# Tuning a minibinder against dihydroneopterin aldolase

The target was dihydroneopterin aldolase from Actinomycetes.

Target sequence: MTADLTGALLGTNADLVTLTGVSAVGHHGVFAHEKRDGQTFVVDVTCRLRRPAREDRLETTVDYGALAGQVVALIEGGPYDLIETLADVIADACLAQPLVDAAVVTVHKPEAPMPVRVADAAVTVARVR

Starting binder sequence: SREKIVKNLRKILGISEEELKGKIQIKPSKTYPGQWYLIIINYKAGRPLVRTLSEEEAEKILQ

Predicted complex (target, then binder):
Amino acid sequence: MTADLTGALLGTNADLVTLTGVSAVGHHGVFAHEKRDGQTFVVDVTCRLRRPAREDRLETTVDYGALAGQVVALIEGGPYDLIETLADVIADACLAQPLVDAAVVTVHKPEAPMPVRVADAAVTVARVR
Amino acid sequence: SREKIVKNLRKILGISEEELKGKIQIKPSKTYPGQWYLIIINYKAGRPLVRTLSEEEAEKILQ
């Protein structure tokens, strides 16, 4: 899951803030039962900071507690037909923060209705400013 | 009432007219009882606004 971000870190002097496993119930999906009943979505977010945190001050970095709250709000919002759309909206919310110049977002839909057994279905989007 | 909600968001929260051009969603949090969410998504601007509201704030905005 993190291999792409390792390459980015090695190529820059950039700090990353990562939230793993932010979960809530959402109603995203194309099927009526998904929109009616909902299901659990799990989100991983990595934000690349424009500058390293300075002087041990919160305003010099991303408030990851507030970011986690925003991710939960977006999972509970919409709904959207595609988890790609949810991932895009979450990435855009990350980039709305001035200190964030790249975001990688994975949305997991582990209960997705599937014709075969899979352990997970997920979409990863990456956005660079 | 979209116009009323927009007026209240500007007055109560100081949110700019540009930020308010998106799709506005105000709903109670299922995860955190007693909290509400304000979500504004403007696909053209690419900058969603996502914040929490108290129940009191949500009531004033929705009046």
């Amino acid at each position: 899951m993190t291999a792409d971000l390792t390459g980015a870190l090695l190529g820059t002097n950039a700090d990353l803030v990562t939230l793993t496993g932010v979960s809530a119930v959402g109603h995203h999906g194309v099927f009526a039962h998904e929109k009616r009943d909902g299901q659990t979505f799990v989100v991983d977010v990595t934000c690349r900071l424009r500058r390293p945190a300075r002087e041990d001050r919160l305003e010099t970095t991303v408030d990851y507690g507030a970011l986690a709250g925003q991710v939960v709000a977006l999972i509970e919002g919409g709904p959207y037909d595609l988890i790609e759309t949810l991932a895009d909206v979450i990435a855009d919310a990350c980039l709305a923060q001035p200190l964030v110049d790249a975001a990688v977002v994975t949305v997991h839909k582990p209960e997705a209705p599937m014709p075969v057994r899979v352990a997970d279905a997920a979409v990863t989007v990456a956005r660079v400013r | 009432s979209r116009e009323k909600i927009v007026k209240n968001l500007r007055k109560i929260l100081g949110i700019s007219e540009e930020e308010l051009k998106g799709k506005i969603q105000i709903k109670p949090s299922k995860t955190y009882p007693g909290q509400w969410y304000l979500i504004i998504i403007n696909y053209k601007a690419g900058r969603p606004l996502v914040r929490t509201l108290s129940e009191e704030e949500a009531e004033k905005i929705l009046q």

All structures and binding outcomes here were computed predictions, and none was measured experimentally.

## Round 1: K30E+Y37F

K30E+Y37F ranked higher than the starting design and became the parent, the design on which further swaps were made. On the binder's second strand, removing the hydroxyl left ring 37 against target A73 and E76 and added target V72, plausibly a better fit to this partly nonpolar helix face. Binder loop residue 30 lost its hydrogen bond to target H27 but kept its backbone bond to target E76. Either swap could have supplied the gain.

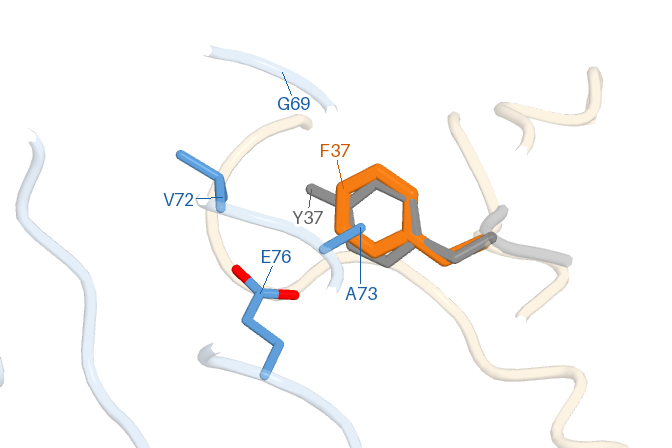
Binder Y37F beside target G69, V72, A73 and E76, with the old side chain gray, the new one orange and target residues blue. These views use one predicted model apiece and draw its polar contacts as dashes; some don't hold up in repeat predictions, and the text doesn't count them.

## Round 2: Y32F+Y43F

With Y32F+Y43F, both in binder loops, computed binding went up, and the pair was carried forward. Residue 32 rested on target V72 before and after. Y43 had only grazed target Y80, T85 and V89, whereas F43 settled against them, suggesting that this patch preferred a ring without a polar tip, though the swaps were not tested separately.

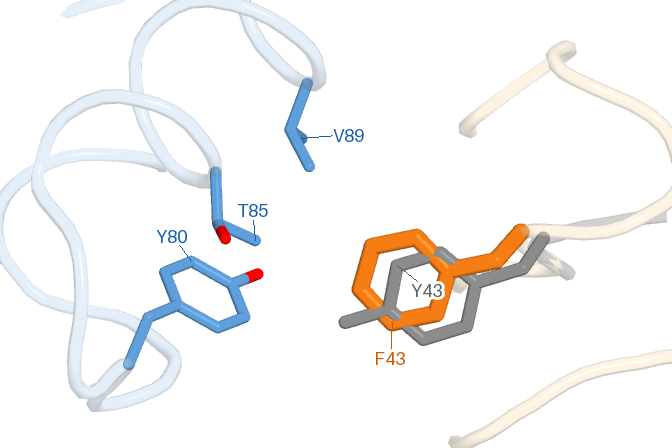
Binder Y43F with target Y80, T85 and V89.

## Round 3: K27R+E30I

K27R+E30I was predicted to be damaging, so the parent stayed. On the binder's first strand, R27 kept lysine's hydrogen bond to the backbone of target E76 and also touched target G77. Binder I30 kept its backbone bond and added packing against target E76. These contacts did not explain the decline.

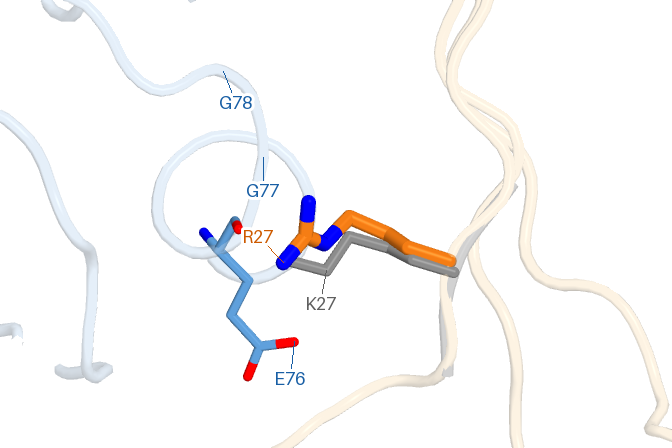
Binder K27R near target E76, G77 and G78.

## Round 4: Q25F+L49K

Q25F+L49K ranked far lower than the parent, and the variant could not be placed reliably on the target. Binder Q25, on the first strand, had lain against target G77 and G78 and hydrogen-bonded to the G78 backbone, which a phenylalanine side chain cannot do. Binder L49, on the third strand, had made no consistent contact. That made Q25F the likelier culprit, although K49 might have disturbed the binder's fold.

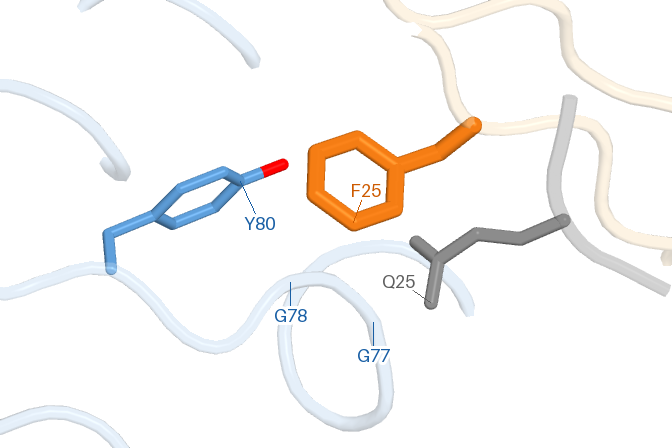
Binder Q25F beside target G77, G78 and Y80.

## Round 5: T31R+F32Y

Computed binding went down sharply with the loop swaps T31R+F32Y, and neither was kept. In the parent, binder T31 touched target V72 and bonded to target E76 through both backbone and side chain, while binder F32 also leaned on V72. The variant gave no trustworthy structure. Since earlier designs had accommodated Y32, replacing the compact threonine with a long arginine was probably the larger problem.

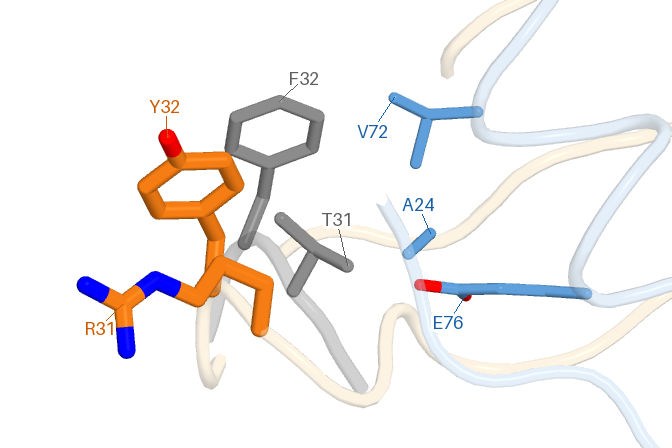
Binder T31R+F32Y, overlaid on the parent's pose, with target A24, V72 and E76.

## Round 6: E30L+I41M

The E30L+I41M variant was expected to be a weaker binder and was dropped. L30 preserved the backbone bond to target E76, and M41, on the second strand, still met target V89. Elsewhere, binder I39 gained target L74 and binder R47 gained target L95 and A96, but binder F43 lost target T85 and V89. The longer methionine may have displaced that nearby ring.

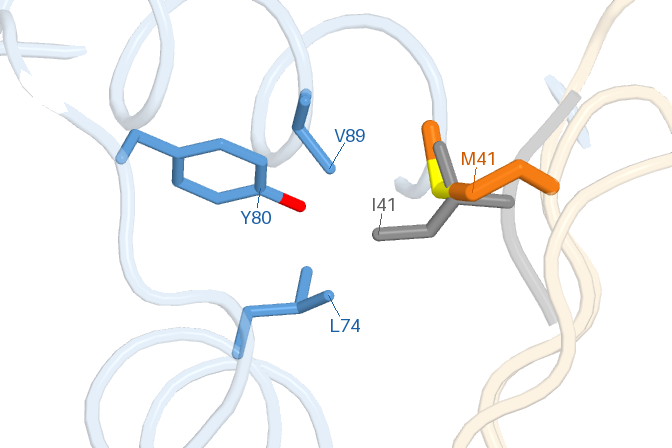
Binder I41M among target L74, Y80 and V89.

## Round 7: Q25T+K27R

Q25T+K27R was predicted to be severely damaging, leaving the parent in place. Binder T25 lost glutamine's packing on target G77 and G78 and its bond to the G78 backbone, probably because it was too short. Binder R27 still bonded to the backbone of target E76 but no longer packed against it. The milder decline in round 3, which also included K27R, pointed toward Q25T without isolating it.

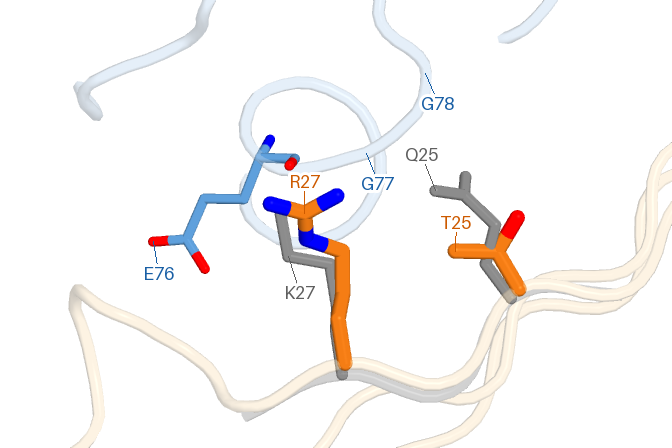
Binder Q25T+K27R along target E76, G77 and G78.

## Round 8: P48V

P48V alone was predicted to be advantageous and entered the parent. On the binder's third strand, proline had contacted target D92 and A93; valine kept both and also reached target L74 and V89. Its branched, strand-friendly side chain apparently filled this hydrophobic patch better. The gain came even though binder Q25 stopped packing on target G78 and binder F43 lost target T85.

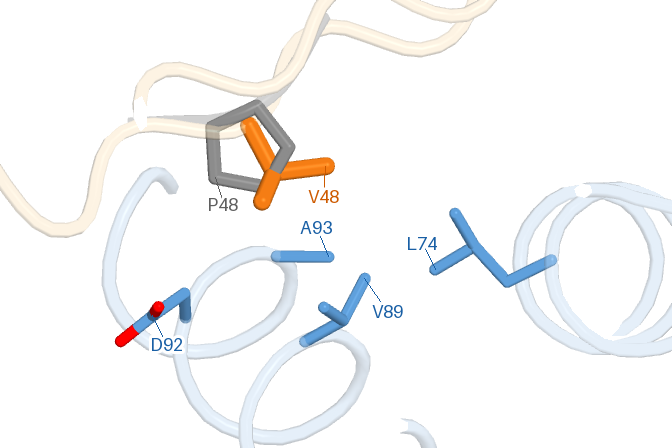
Binder P48V with target L74, V89, D92 and A93.

## Round 9: V48P+V50L

V48P+V50L ranked lower, so both valines stayed. Restoring proline gave up position 48's contacts with target L74 and V89, while the packing lost in round 8 returned. Further along the strand, binder L50 touched target Q70 and L74 just as valine had. The reversal could have explained the decline by itself, leaving leucine's effect uncertain.

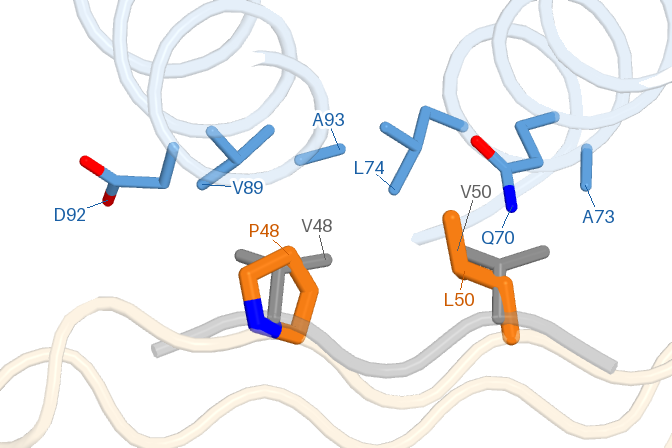
Binder V48P+V50L facing target Q70, A73, L74, V89, D92 and A93.

## Round 10: K27I+V50S

K27I+V50S sent computed binding down and was discarded. Binder I27 still touched target E76, but its hydrocarbon side chain could not bond to that residue's backbone. Binder S50 exchanged packing against target Q70 and L74 for a hydrogen bond to Q70. That polar contact may have been poor compensation for valine's nonpolar surface, though either swap could have contributed.

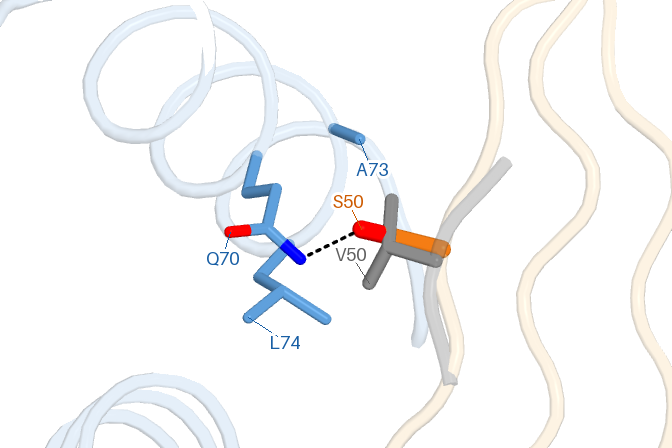
Binder V50S next to target Q70, A73 and L74.

## Round 11: Q25I+F37H

Q25I+F37H was expected to give a weaker binder than the parent, which was retained. Binder I25 touched target G78 without glutamine's hydrogen bond. Binder H37 kept target A73 and bonded to E76, but lost V72. Surrounding contacts shifted both ways, with binder I41 gaining target Y80 and binder V48 losing target L74, among others. The new bond seemingly did not offset the losses.

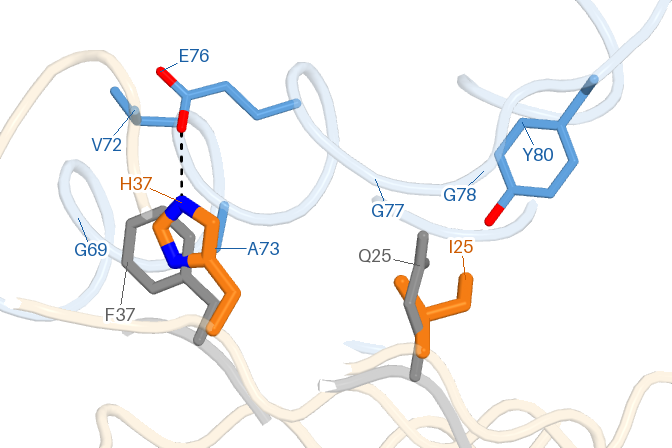
Binder Q25I+F37H with target residues including V72, A73, E76, G78 and Y80.

## Round 12: Q25L+F37Q

Q25L+F37Q ranked far lower and was not kept. Binder L25 stayed against target G77 but could not bond to G78, and binder Q37 held target A73 while losing V72. In the binder's loop, S29 lost a hydrogen bond to target E76, and E30 came close to that same carboxylate. Lost bonds, reduced packing and repulsion between negative charges could all have contributed.

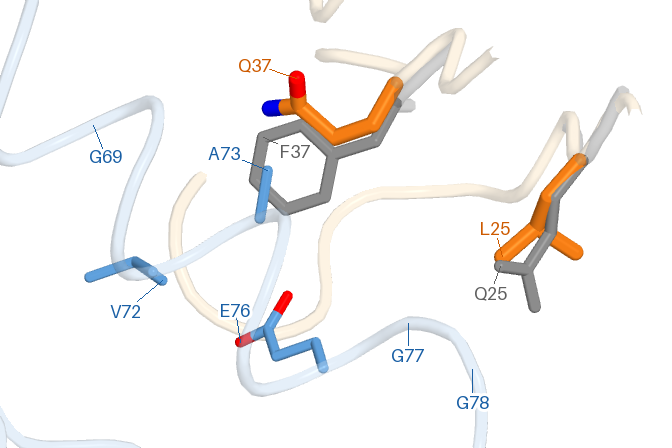
Binder Q25L+F37Q beside target G69, V72, A73, E76, G77 and G78.

## Round 13: S29N+F37W

For S29N+F37W, computed binding went down steeply, and the parent stood. Binder S29 had bonded to target E76, and binder F37 had covered target V72 and A73. Both replacements were larger and might have crowded the helix, but no dependable bound arrangement emerged to check that idea.

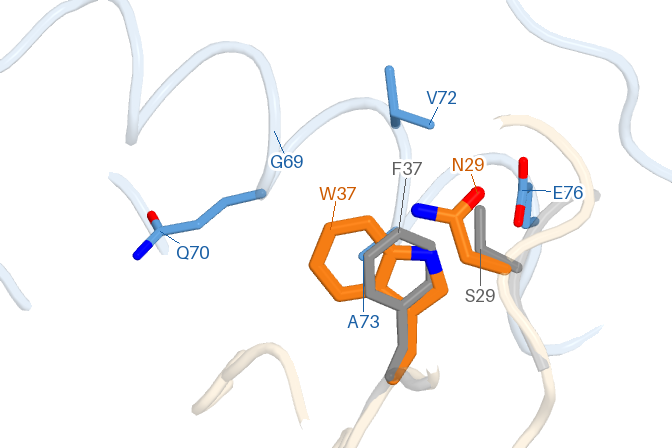
Binder S29N+F37W, overlaid on the parent's pose, with target G69, Q70, V72, A73 and E76.

## Round 14: Q25L+F37L

Q25L+F37L was expected to be a much weaker binder and was set aside. Binder L25 again lacked the bond to target G78. Binder L37 touched target A73 and E76 but not V72, and binder V48 lost target L74. Keeping position 37 hydrophobic did not rescue a design carrying Q25L, which suggested that the glutamine's bond, the flat ring, or both mattered.

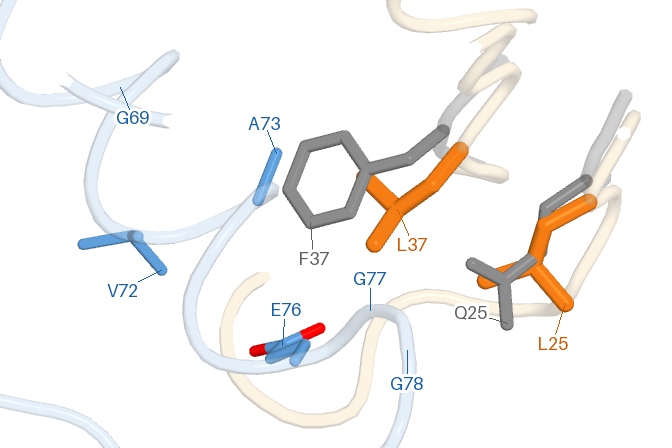
Binder Q25L+F37L near target G69, V72, A73, E76, G77 and G78.

## Round 15: S29Y+E30A

The loop pair S29Y+E30A ranked higher and became the parent. Binder Y29 traded serine's bond to target E76 for one to the backbone of target G69, and lay across V72 and A73. Binder A30 kept the backbone bond to target E76 while removing a nearby negative charge.

Binder F37 shifted from target V72 toward E76 and G77, and binder I39 picked up target L74 as binder V48 released it. Binder K27 lost its hydrogen bond. Tyrosine's combination of packing and bonding offered a plausible explanation for the gain, as did the charge removal.

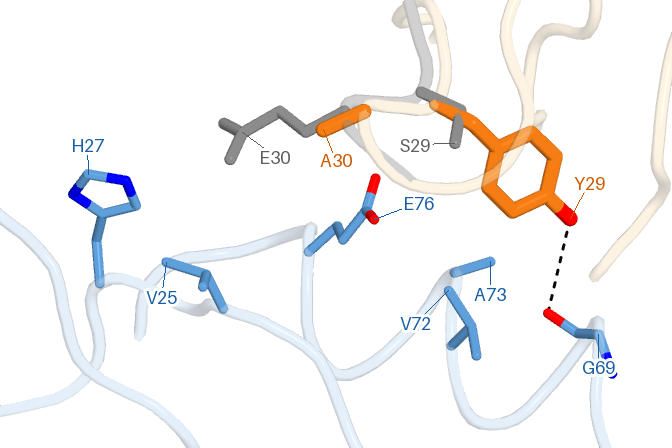
Binder S29Y+E30A with target V25, H27, G69, V72, A73 and E76.

## Round 16: F43Y+V48G

F43Y+V48G was predicted to be highly damaging and was dropped. Binder F43 had contacted target Y80 and V89, and binder V48 had contacted target V89, D92 and A93; the variant's placement was too uncertain to compare. Earlier designs had accommodated Y43, so suspicion fell mainly on glycine, which removes the side chain and tends to destabilize strands.

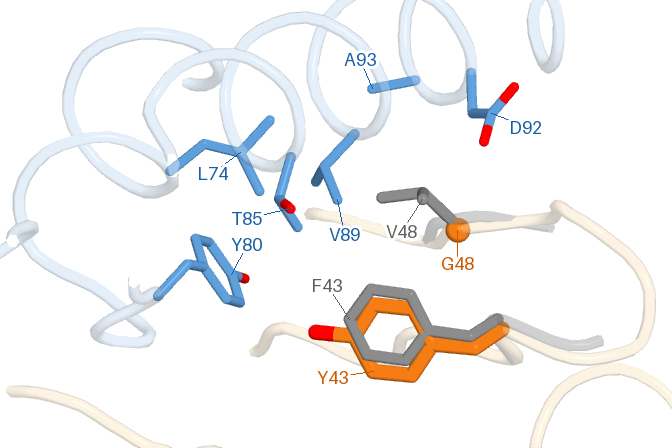
Binder F43Y+V48G, overlaid on the parent's pose, with target L74, Y80, T85, V89, D92 and A93.

## Round 17: Y29S+T31S

With Y29S+T31S, computed binding went down, and the parent was kept. Binder S29 regained its bond to target E76 but surrendered tyrosine's contacts with target G69, V72 and A73. Binder S31 preserved threonine's hydrogen bonds but lost target V72. Binder K27 and F37 recovered earlier contacts, apparently too little to make up for the loop's reduced coverage of the helix.

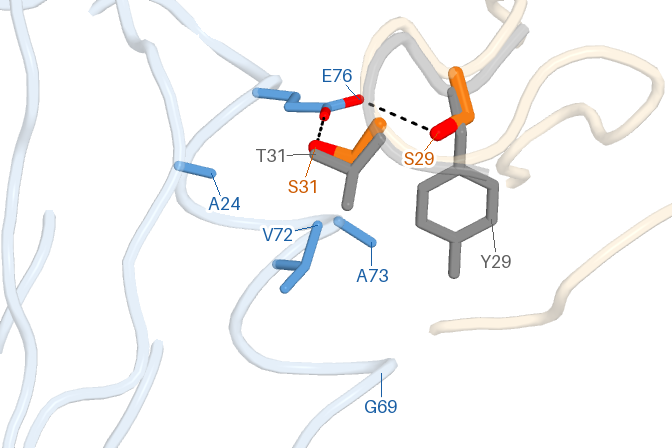
Binder Y29S+T31S beside target A24, G69, V72, A73 and E76.

## What this target wants from a binder

The best design came from round 15. It carried S29Y+K30A+Y32F+Y37F+Y43F+P48V relative to the start, ranked far higher than that design, and had a confidently predicted interface.

Final binder sequence: SREKIVKNLRKILGISEEELKGKIQIKPYATFPGQWFLIIINFKAGRVLVRTLSEEEAEKILQ

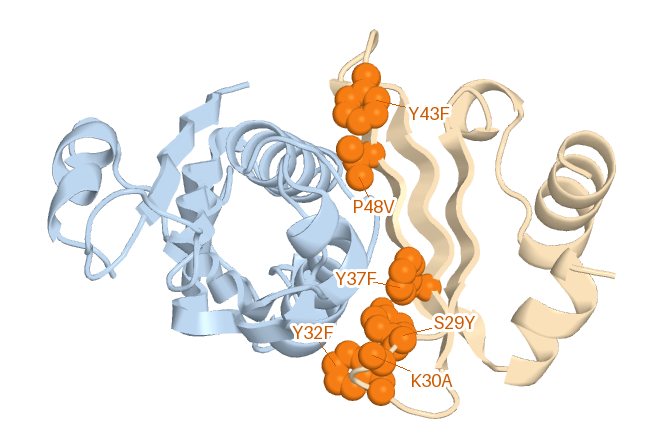
The final complex, with the target pale blue, the binder pale orange and side chains that differ from the start as orange spheres.

The predictions favored well-placed hydrogen bonds: binder Q25 to the backbone of target G78, Y29 to the backbone of target G69, and T31 to target E76. Binder position 30 bonded to target E76 through its backbone, so alanine sufficed there.

Around those bonds, they favored closely fitted nonpolar surface. Binder Y29, T31, F32 and F37 covered the helix face at target V72 and A73, with binder I39 and V50 extending the packing to target L74 and Q70. Binder I41 and F43 met target Y80 and V89, while binder V48 sat against target V89, D92 and A93. Valine over proline at 48 was the only preference established by a lone swap.

The predictions argued against replacing binder Q25 or F37, putting arginine or serine at 31, using glycine or proline at 48, or making 50 a serine, although most of that evidence came from paired swaps. Extra contacts alone did not guarantee better computed binding, and several variants that gained a hydrogen bond while giving up nonpolar packing ranked lower.